The surface this nanobody covers is mostly helical. One helix presents acidic side chains beside small hydrophobic ones before running into a loop, and a second patch offers a phenylalanine, a serine and an arginine. They belong to the target, an HTH marR-type domain-containing protein from Actinomycetes.

Target sequence: MASILLAMNDAPTDYLSLDSQLCFSIYRASRAVVRSYRPLLDELGLTYPQYLVMLVLWEADEPVPLKFIDSRLGLDSGTLTPLLKRLEKQGFVERRRDPADERRTLASLTADGDALRSRAECIPEAMAEAYEKLGLDLVEFKESLDVLAATPVDVELPWPSEEDFVR

Starting nanobody: EVQLVESGGGLVQAGGSLRLSCAASGSFSGTIVSGWYRQAPGKQRVVVASIGARGLAVYSNSVKGRFTISRDNAKNTVYLQMNSLKPEDTAVYYCWLFTRLGQRYWGQGTQVTVSS

Folding the sequences together gives this model.
């Protein structure tokens, strides 16, 4: 075994080199994938984060607490609330108090938001088709990403103590 | 709401084997990833193994080749087969799972003690 950083370089190298960073490869791939969705999502009037919110709501097929959406997408409330406000202004989503707990807000689809589902159904298939041409095993690749994202990784570094810094 | 119950821990001599089980009960939409971590006395928790929905397994270097994680989706159960156990494997072993709804659940832990 060499670390992935070592495997990406043929010679002893600077471990801080950008080209050897797994995290940058993931970051760059993520942005490239999101960009690929843009022409398709423009036809629906959605940004990519808005599309993810709609996917959650279409799957739920009932009003859900905002925290449910946050958990599903790994977002915080500071990110979700503006997305929902824009979707509400566009007429796709509505928000109301949870009748069982007035401290909570529920999000649900409007008739227009629900109807948008059928127009969106082709997007995942089209993207899967495009990515199959890359020669990647998409099922295995997705599973690897899911394991990476879900597995808790607690790294403790040998940082110098405050006492060491005074030296 | 999901409950995780670990079993199979105990005391074993070095070189021995144990099989841990973690059964999930309750209502949930399904598991994307599950796994095990362990915590030795006075140490931080460390990930031992993870397994994806289709069986892709990943192991820490300290257990690779000795431990095998598997899952039985019909029983909502994940297993950790631990072979060639060493005193360094002594820890409380916790299972965890990550659901399709983005929820994480943790078990109560099961003690594994490996005597020399």
């Amino acid at each position: 075994m060499a670390s992935i950083l070592l495997a990406m370089n043929d010679a002893p190298t600077d471990y801080l080199s950008l080209d050897s960073q797994l995290c940058f490869s993931i970051y760059r791939a993520s942005r490239a994938v999101v960009r690929s969705y843009r022409p398709l999502l423009d036809e629906l009037g959605l940004t990519y984060p808005q599309y993810l919110v709609m996917l959650v709501l279409w799957e739920a097929d009932e009003p859900v607490p905002l925290k449910f959406i946050d958990s599903r997408l790994g977002l915080d409330s500071g990110t979700l609330t503006p997305l929902l406000k824009r979707l509400e202004k566009q007429g796709f989503v509505e928000r109301r108090r949870d009748p069982a707990d007035e401290r909570r807000t529920l999000a649900s689809l409007t008739a227009d938001g629900d109807a948008l589902r059928s127009r969106a159904e082709c997007i995942p298939e089209a993207m899967a088709e495009a990515y199959e041409k890359l020669g990647l095993d998409l099922v295995e690749f997705k599973e690897s990403l899911d394991v990476l994202a879900a597995t808790p990784v607690d790294v403790e570094l040998p940082w110098p103590s405050e006492e060491d810094f005074v030296r | 709401e999901v409950q995780l119950v670990e079993s199979g821990g105990g005391l074993v001599q070095a070189g021995g084997s144990l099989r841990l089980s973690c059964a999930a009960s309750g209502s949930f939409s399904g598991t994307i990833v599950s796994g095990w971590y362990r915590q030795a006395p006075g140490k931080q928790r460390v990930v031992v193994a993870s397994i994806g929905a289709r069986g892709l397994a990943v192991y820490s270097n300290s257990v690779k080749g000795r431990f095998t994680i598997s899952r039985d989706n019909a029983k909502n159960t994940v297993y950790l087969q631990m072979n060639s156990l060493k005193p360094e494997d002594t820890a409380v072993y916790y299972c965890w799972l990550f659901t399709r709804l983005g929820q994480r659940y943790w078990g109560q832990g099961t003690q594994v003690t490996v005597s020399s």

At the start, the binder's CDR2 lies against target Glu143, its CDR1 meets Asp146, Val147 and Ala150, and its CDR3 reaches from Ala150 across to Phe68 and Arg72. Numbering is sequential along each chain, with no antibody scheme applied.

Every structure and every effect on binding here is computed rather than measured. Each trial makes one replacement in the parent sequence, meaning the best design so far, and is judged against it.

## Trial 1: L56F

Predicted binding is improved by L56F, in CDR2. The leucine rests against target Glu143 and Ser144, with a hydrogen bond from its backbone to Glu143. Phenylalanine keeps all of this and also reaches Glu140, so its broad ring probably covers the helix better. Other contacts shift, including the loss of those from binder Val47 and Ser50 to target Thr151. Phe56 joins the parent sequence.

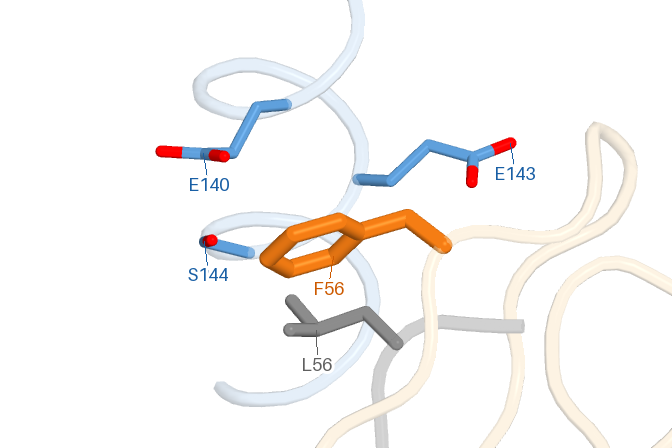
L56F beside target Glu140, Glu143 and Ser144, with the old side chain in gray, the new one in orange and target residues in blue. Only one of the repeated predictions is pictured each time, with dashes for its possible hydrogen bonds; only those that persist from model to model count as bonds in the text.

## Trial 2: R104Y

The CDR3 replacement R104Y leaves predicted binding essentially unchanged. Arginine hydrogen-bonds to the target backbone at Ala149 and Ala150 and leans on Pro152. Tyrosine gives up the Ala149 bond but lies against Ala150 as well as Pro152. Together with shifts elsewhere, this looks like an even trade, and Arg104 stays.

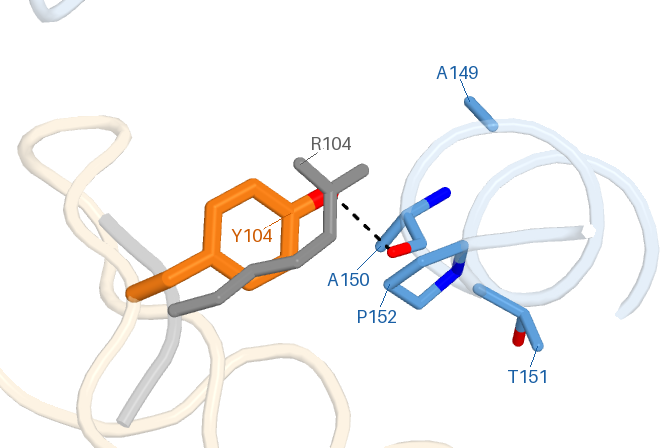
R104Y with target Ala149, Ala150, Thr151 and Pro152.

## Trial 3: L101F

L101F, also in CDR3, gives a better predicted binder. Both side chains touch target Phe68, Ser71 and Arg72, so the gain involves no new partner. An aromatic ring may simply fit better against the target's phenylalanine and the flat end of its arginine. The replacement is carried forward.

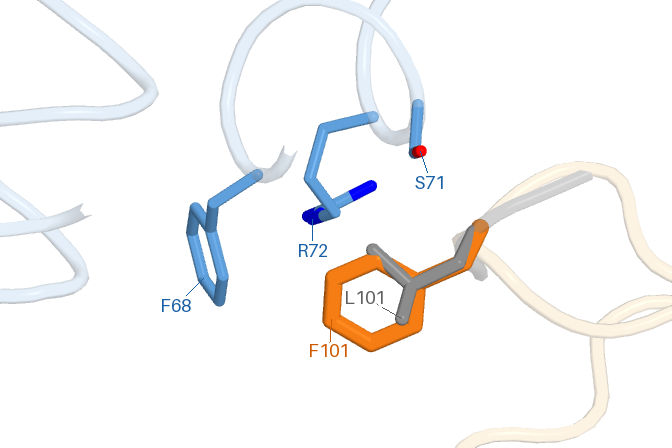
L101F against target Phe68, Ser71 and Arg72.

## Trial 4: F101N

With F101N, the design scores below the parent sequence. Asparagine still meets target Arg72 and makes a hydrogen bond from its backbone to Ser71, but contact with Phe68 is gone. Binder Arg100 also stops packing against Arg72. A small polar group seems a poor substitute for the ring, so Phe101 remains.

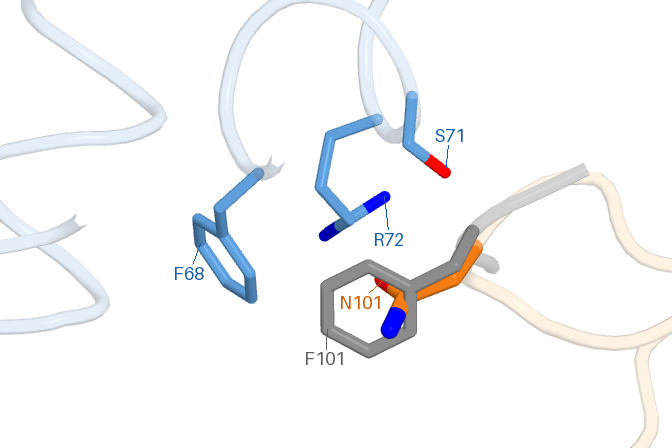
F101N near target Phe68, Ser71 and Arg72.

## Trial 5: R54G

R54G, in CDR2, is predicted to be damaging. Arginine lies across target Val139 and Glu143, whereas glycine retains only the backbone hydrogen bond to Glu143. Its binder neighbour Ala53 loses its own bond to that glutamate. The long side chain probably both covers the helix and steadies the loop, and it is kept.

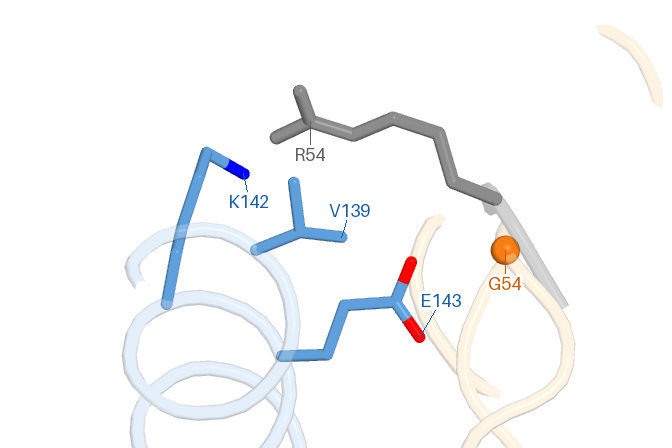
R54G alongside target Val139, Lys142 and Glu143.

## Trial 6: G55N

Predicted binding is reduced by G55N. Glycine and asparagine each only graze target Glu143, so the contacts offer no explanation. This part of CDR2 may need a backbone shape that glycine adopts most easily. The parent sequence keeps Gly55.

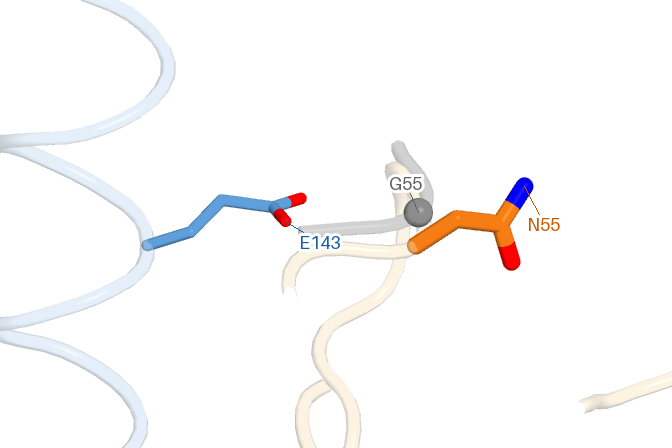
G55N next to target Glu143.

## Trial 7: W96G

W96G makes a far poorer predicted binder and is dropped. The CDR3 tryptophan sits against target Ala150, but the glycine variant cannot be placed on the target with confidence, so its contacts are unknown. Removing so large a ring plausibly leaves a cavity and deprives the loop of support.

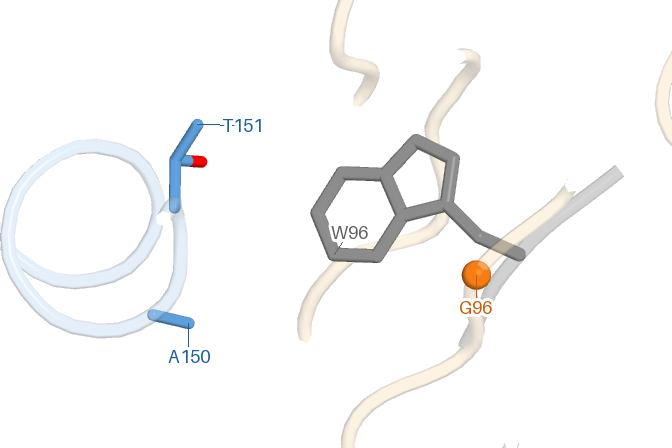
W96G with target Ala150 and Thr151.

## Trial 8: I32N

The CDR1 replacement I32N scores far below the parent sequence. Isoleucine presses against target Asp146, which asparagine hardly reaches. New binder contacts with target Val147 and Thr151 do not compensate. The size of the drop suggests that the hydrophobic side chain also helps hold CDR1 in shape. Ile32 stays.

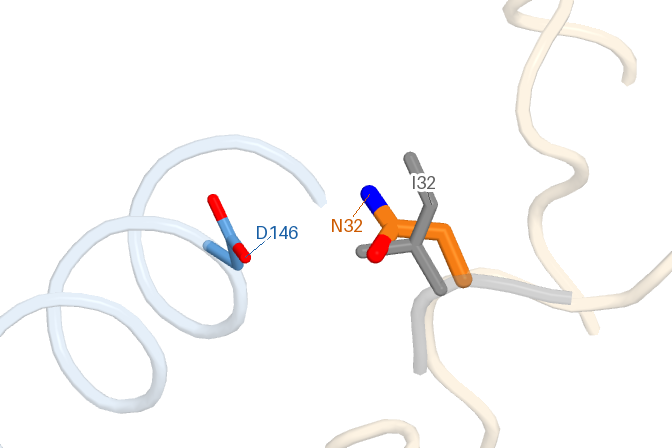
I32N beside target Asp146.

## Trial 9: F98L

Predicted binding is greatly reduced by F98L, in CDR3. Like binder Trp96, the phenylalanine covers target Ala150, and with leucine there is no reliable model of the complex. Leucine is hydrophobic too, so the ring's size or flat shape probably matters. Phe98 is retained.

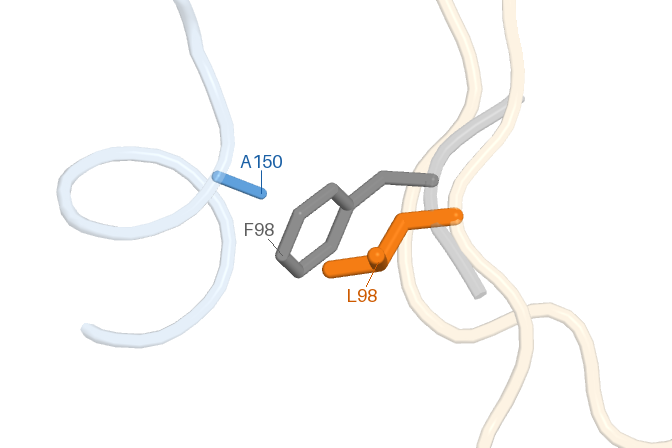
F98L near target Ala150.

## Trial 10: A53R

A53R, in CDR2, yields a poorer predicted binder and is set aside. Either residue hydrogen-bonds through its backbone to target Glu143. Although a positive charge looks attractive beside a glutamate, no salt bridge appears, and the arginine may add bulk for no return.

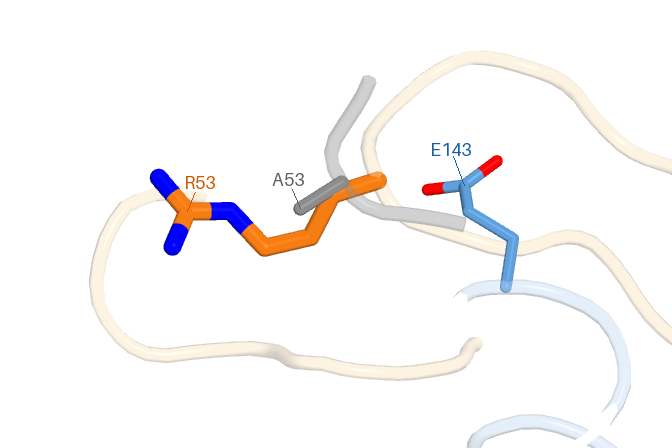
A53R with target Glu143.

## Trial 11: G55M

G55M is predicted to be damaging. Methionine, like glycine, makes only glancing contact with target Glu143. A polar and a hydrophobic side chain have now both fared worse here, which points toward a backbone preference for glycine. Gly55 again remains.

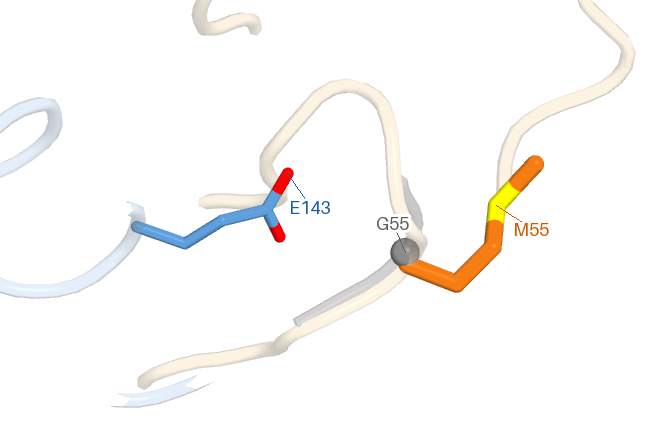
G55M beside target Glu143.

## Trial 12: G102N

The replacement G102N, in CDR3, is predicted to be advantageous. Glycine merely brushes target Ser71, while asparagine hydrogen-bonds to the backbone of Ser71 and Arg72. These bonds likely secure the loop right beside binder Phe101. Asn102 enters the parent sequence.

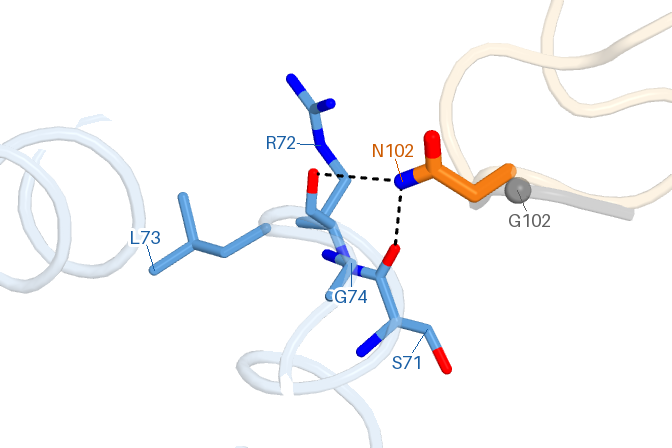
G102N with target Ser71, Arg72, Leu73 and Gly74.

## Trial 13: F56Y

F56Y is predicted to be tolerated, with no clear gain. Tyrosine preserves the ring's contacts with target Glu140, Glu143 and Ser144 and adds a hydrogen bond to Ser144, while binder Ser50 loses touch with target Val147. The new bond may only repay the cost of taking a hydroxyl out of water. Phe56 stays.

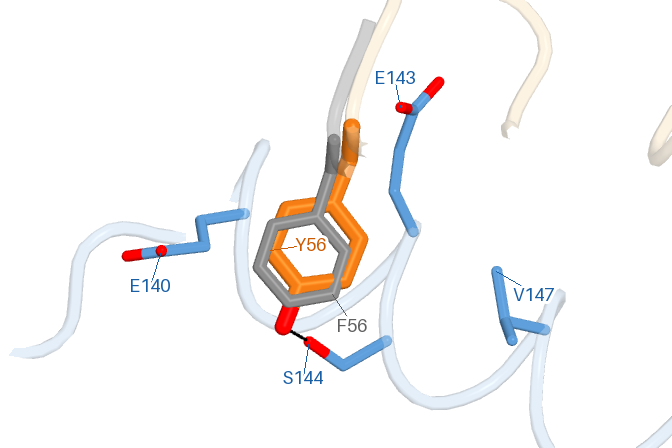
F56Y among target Glu140, Glu143, Ser144 and Val147.

## Trial 14: R54N

R54N scores below the parent sequence and is not kept. Asparagine holds on to target Glu143 and adds a hydrogen bond to it, but no longer reaches Val139. A salt bridge also appears between binder Arg45 and target Asp154. Covering Val139 seems to be worth more than these polar gains.

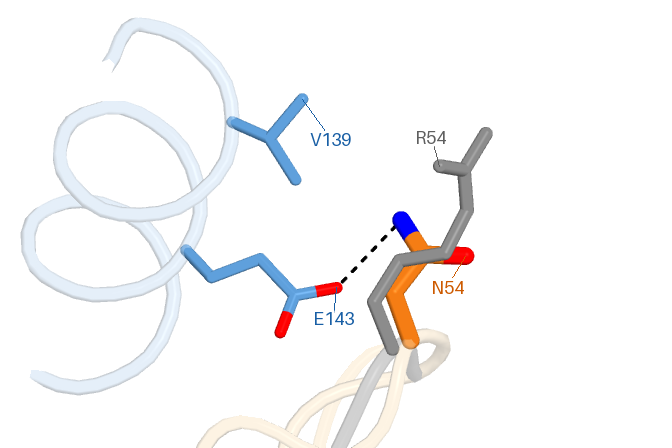
R54N near target Val139 and Glu143.

## Trial 15: R54K

Predicted binding is about the same with R54K. Lysine spans target Val139 and Glu143 as arginine does and keeps the backbone hydrogen bond. Set beside glycine and asparagine, this suggests that the position needs a long, positively charged side chain, though length and charge are not tested separately. The parent sequence keeps Arg54.

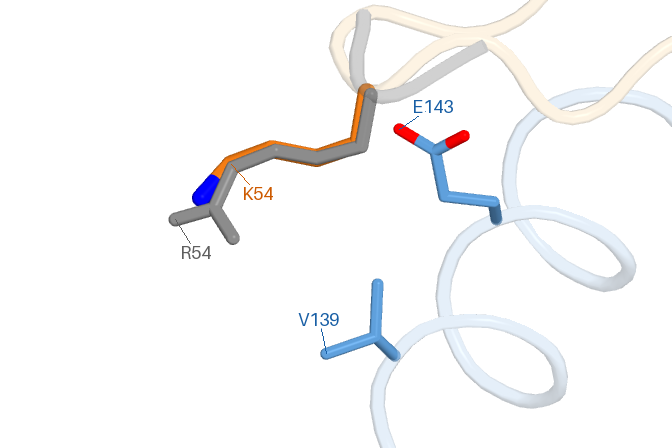
R54K alongside target Val139 and Glu143.

## Trial 16: V33P

V33P, in CDR1, reduces predicted binding. Valine touches target Asp146, Val147 and Ala150, and proline misses Val147. Among other shifts, binder Ile32 loses its contact with target Asp146. Proline's constrained backbone may distort this stretch, and Val33 is retained.

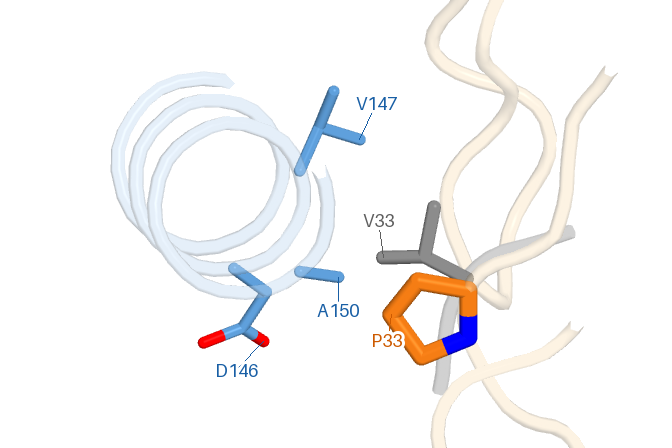
V33P with target Asp146, Val147 and Ala150.

## Trial 17: G52N

The CDR2 replacement G52N is predicted to be severely damaging. Asparagine packs against target Glu143, which glycine scarcely meets, but the neighbouring contacts change. Binder Ala53 loses its backbone hydrogen bond to Glu143, and binder Arg54 leaves target Val139 while gaining a salt bridge to Glu143. The amide may be too bulky or too polar for this spot, and it is discarded.

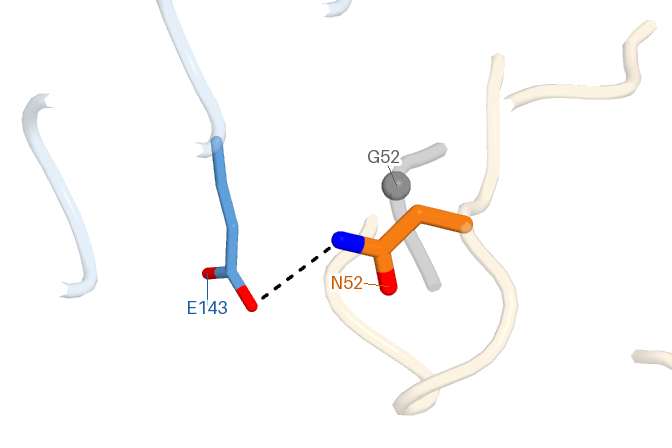
G52N next to target Glu143.

## Trial 18: G52A

G52A scores above the parent sequence and is adopted. Alanine also turns glycine's faint contact with target Glu143 into packing, but binder Ala53 and Arg54 keep their interactions. Only the contact between binder Ser50 and target Val147 is lost. A methyl group appears to fill the space without disturbing the loop.

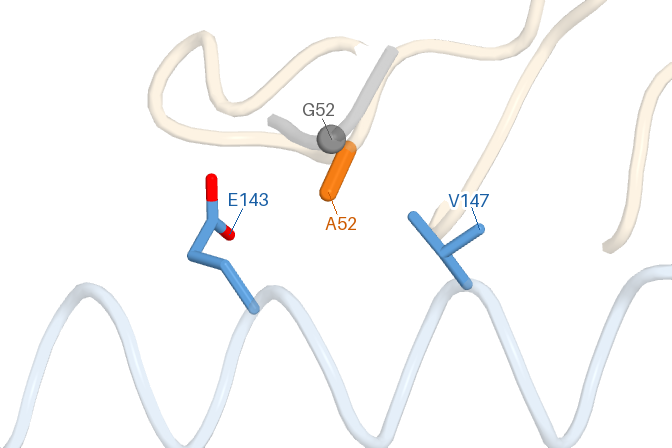
G52A beside target Glu143 and Val147.

## The resulting design

The best design carries G52A, L56F, L101F and G102N. It is a far better predicted binder than the starting nanobody, and its interface is modelled with confidence.

Final sequence: EVQLVESGGGLVQAGGSLRLSCAASGSFSGTIVSGWYRQAPGKQRVVVASIAARGFAVYSNSVKGRFTISRDNAKNTVYLQMNSLKPEDTAVYYCWLFTRFNQRYWGQGTQVTVSS

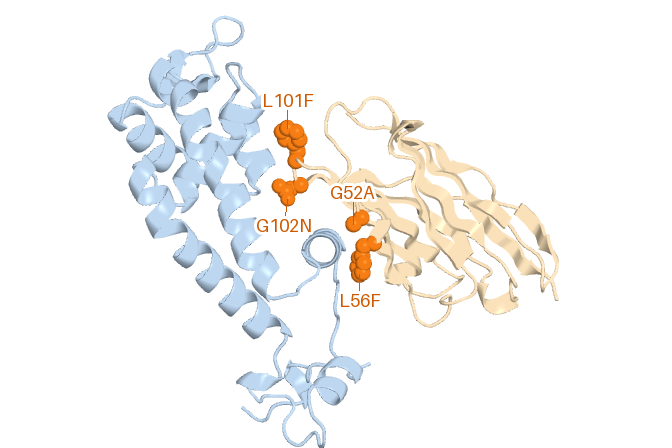
The whole final complex, with the target in pale blue, the binder in pale orange and the side chains that differ from the start as orange spheres.

## What this target wants

Around target Glu143, the predictions favor a CDR2 that offers backbone hydrogen bonds and stays compact, with alanine at binder positions 52 and 53 and glycine at 55. They also favor arginine or lysine at 54 to reach target Val139, and phenylalanine or tyrosine at 56 to cover the helix.

Further along that helix, binder Ile32 and Val33 supply branched hydrophobic side chains, while Trp96 and Phe98 set large rings against target Ala150. Binder position 104 accepts arginine or tyrosine. At the second patch, the preferred pairing is phenylalanine at 101 against target Phe68, with asparagine at 102 bonding to the target backbone.

The largest predicted losses come from shrinking the rings at binder positions 96 and 98 or placing asparagine at 32 or 52. The predictions also argue against proline at 33, arginine at 53, a short residue at 54, an added side chain at 55 and a small polar one at 101. Extra hydrogen bonds and salt bridges seem not to pay here when existing packing is lost along the way.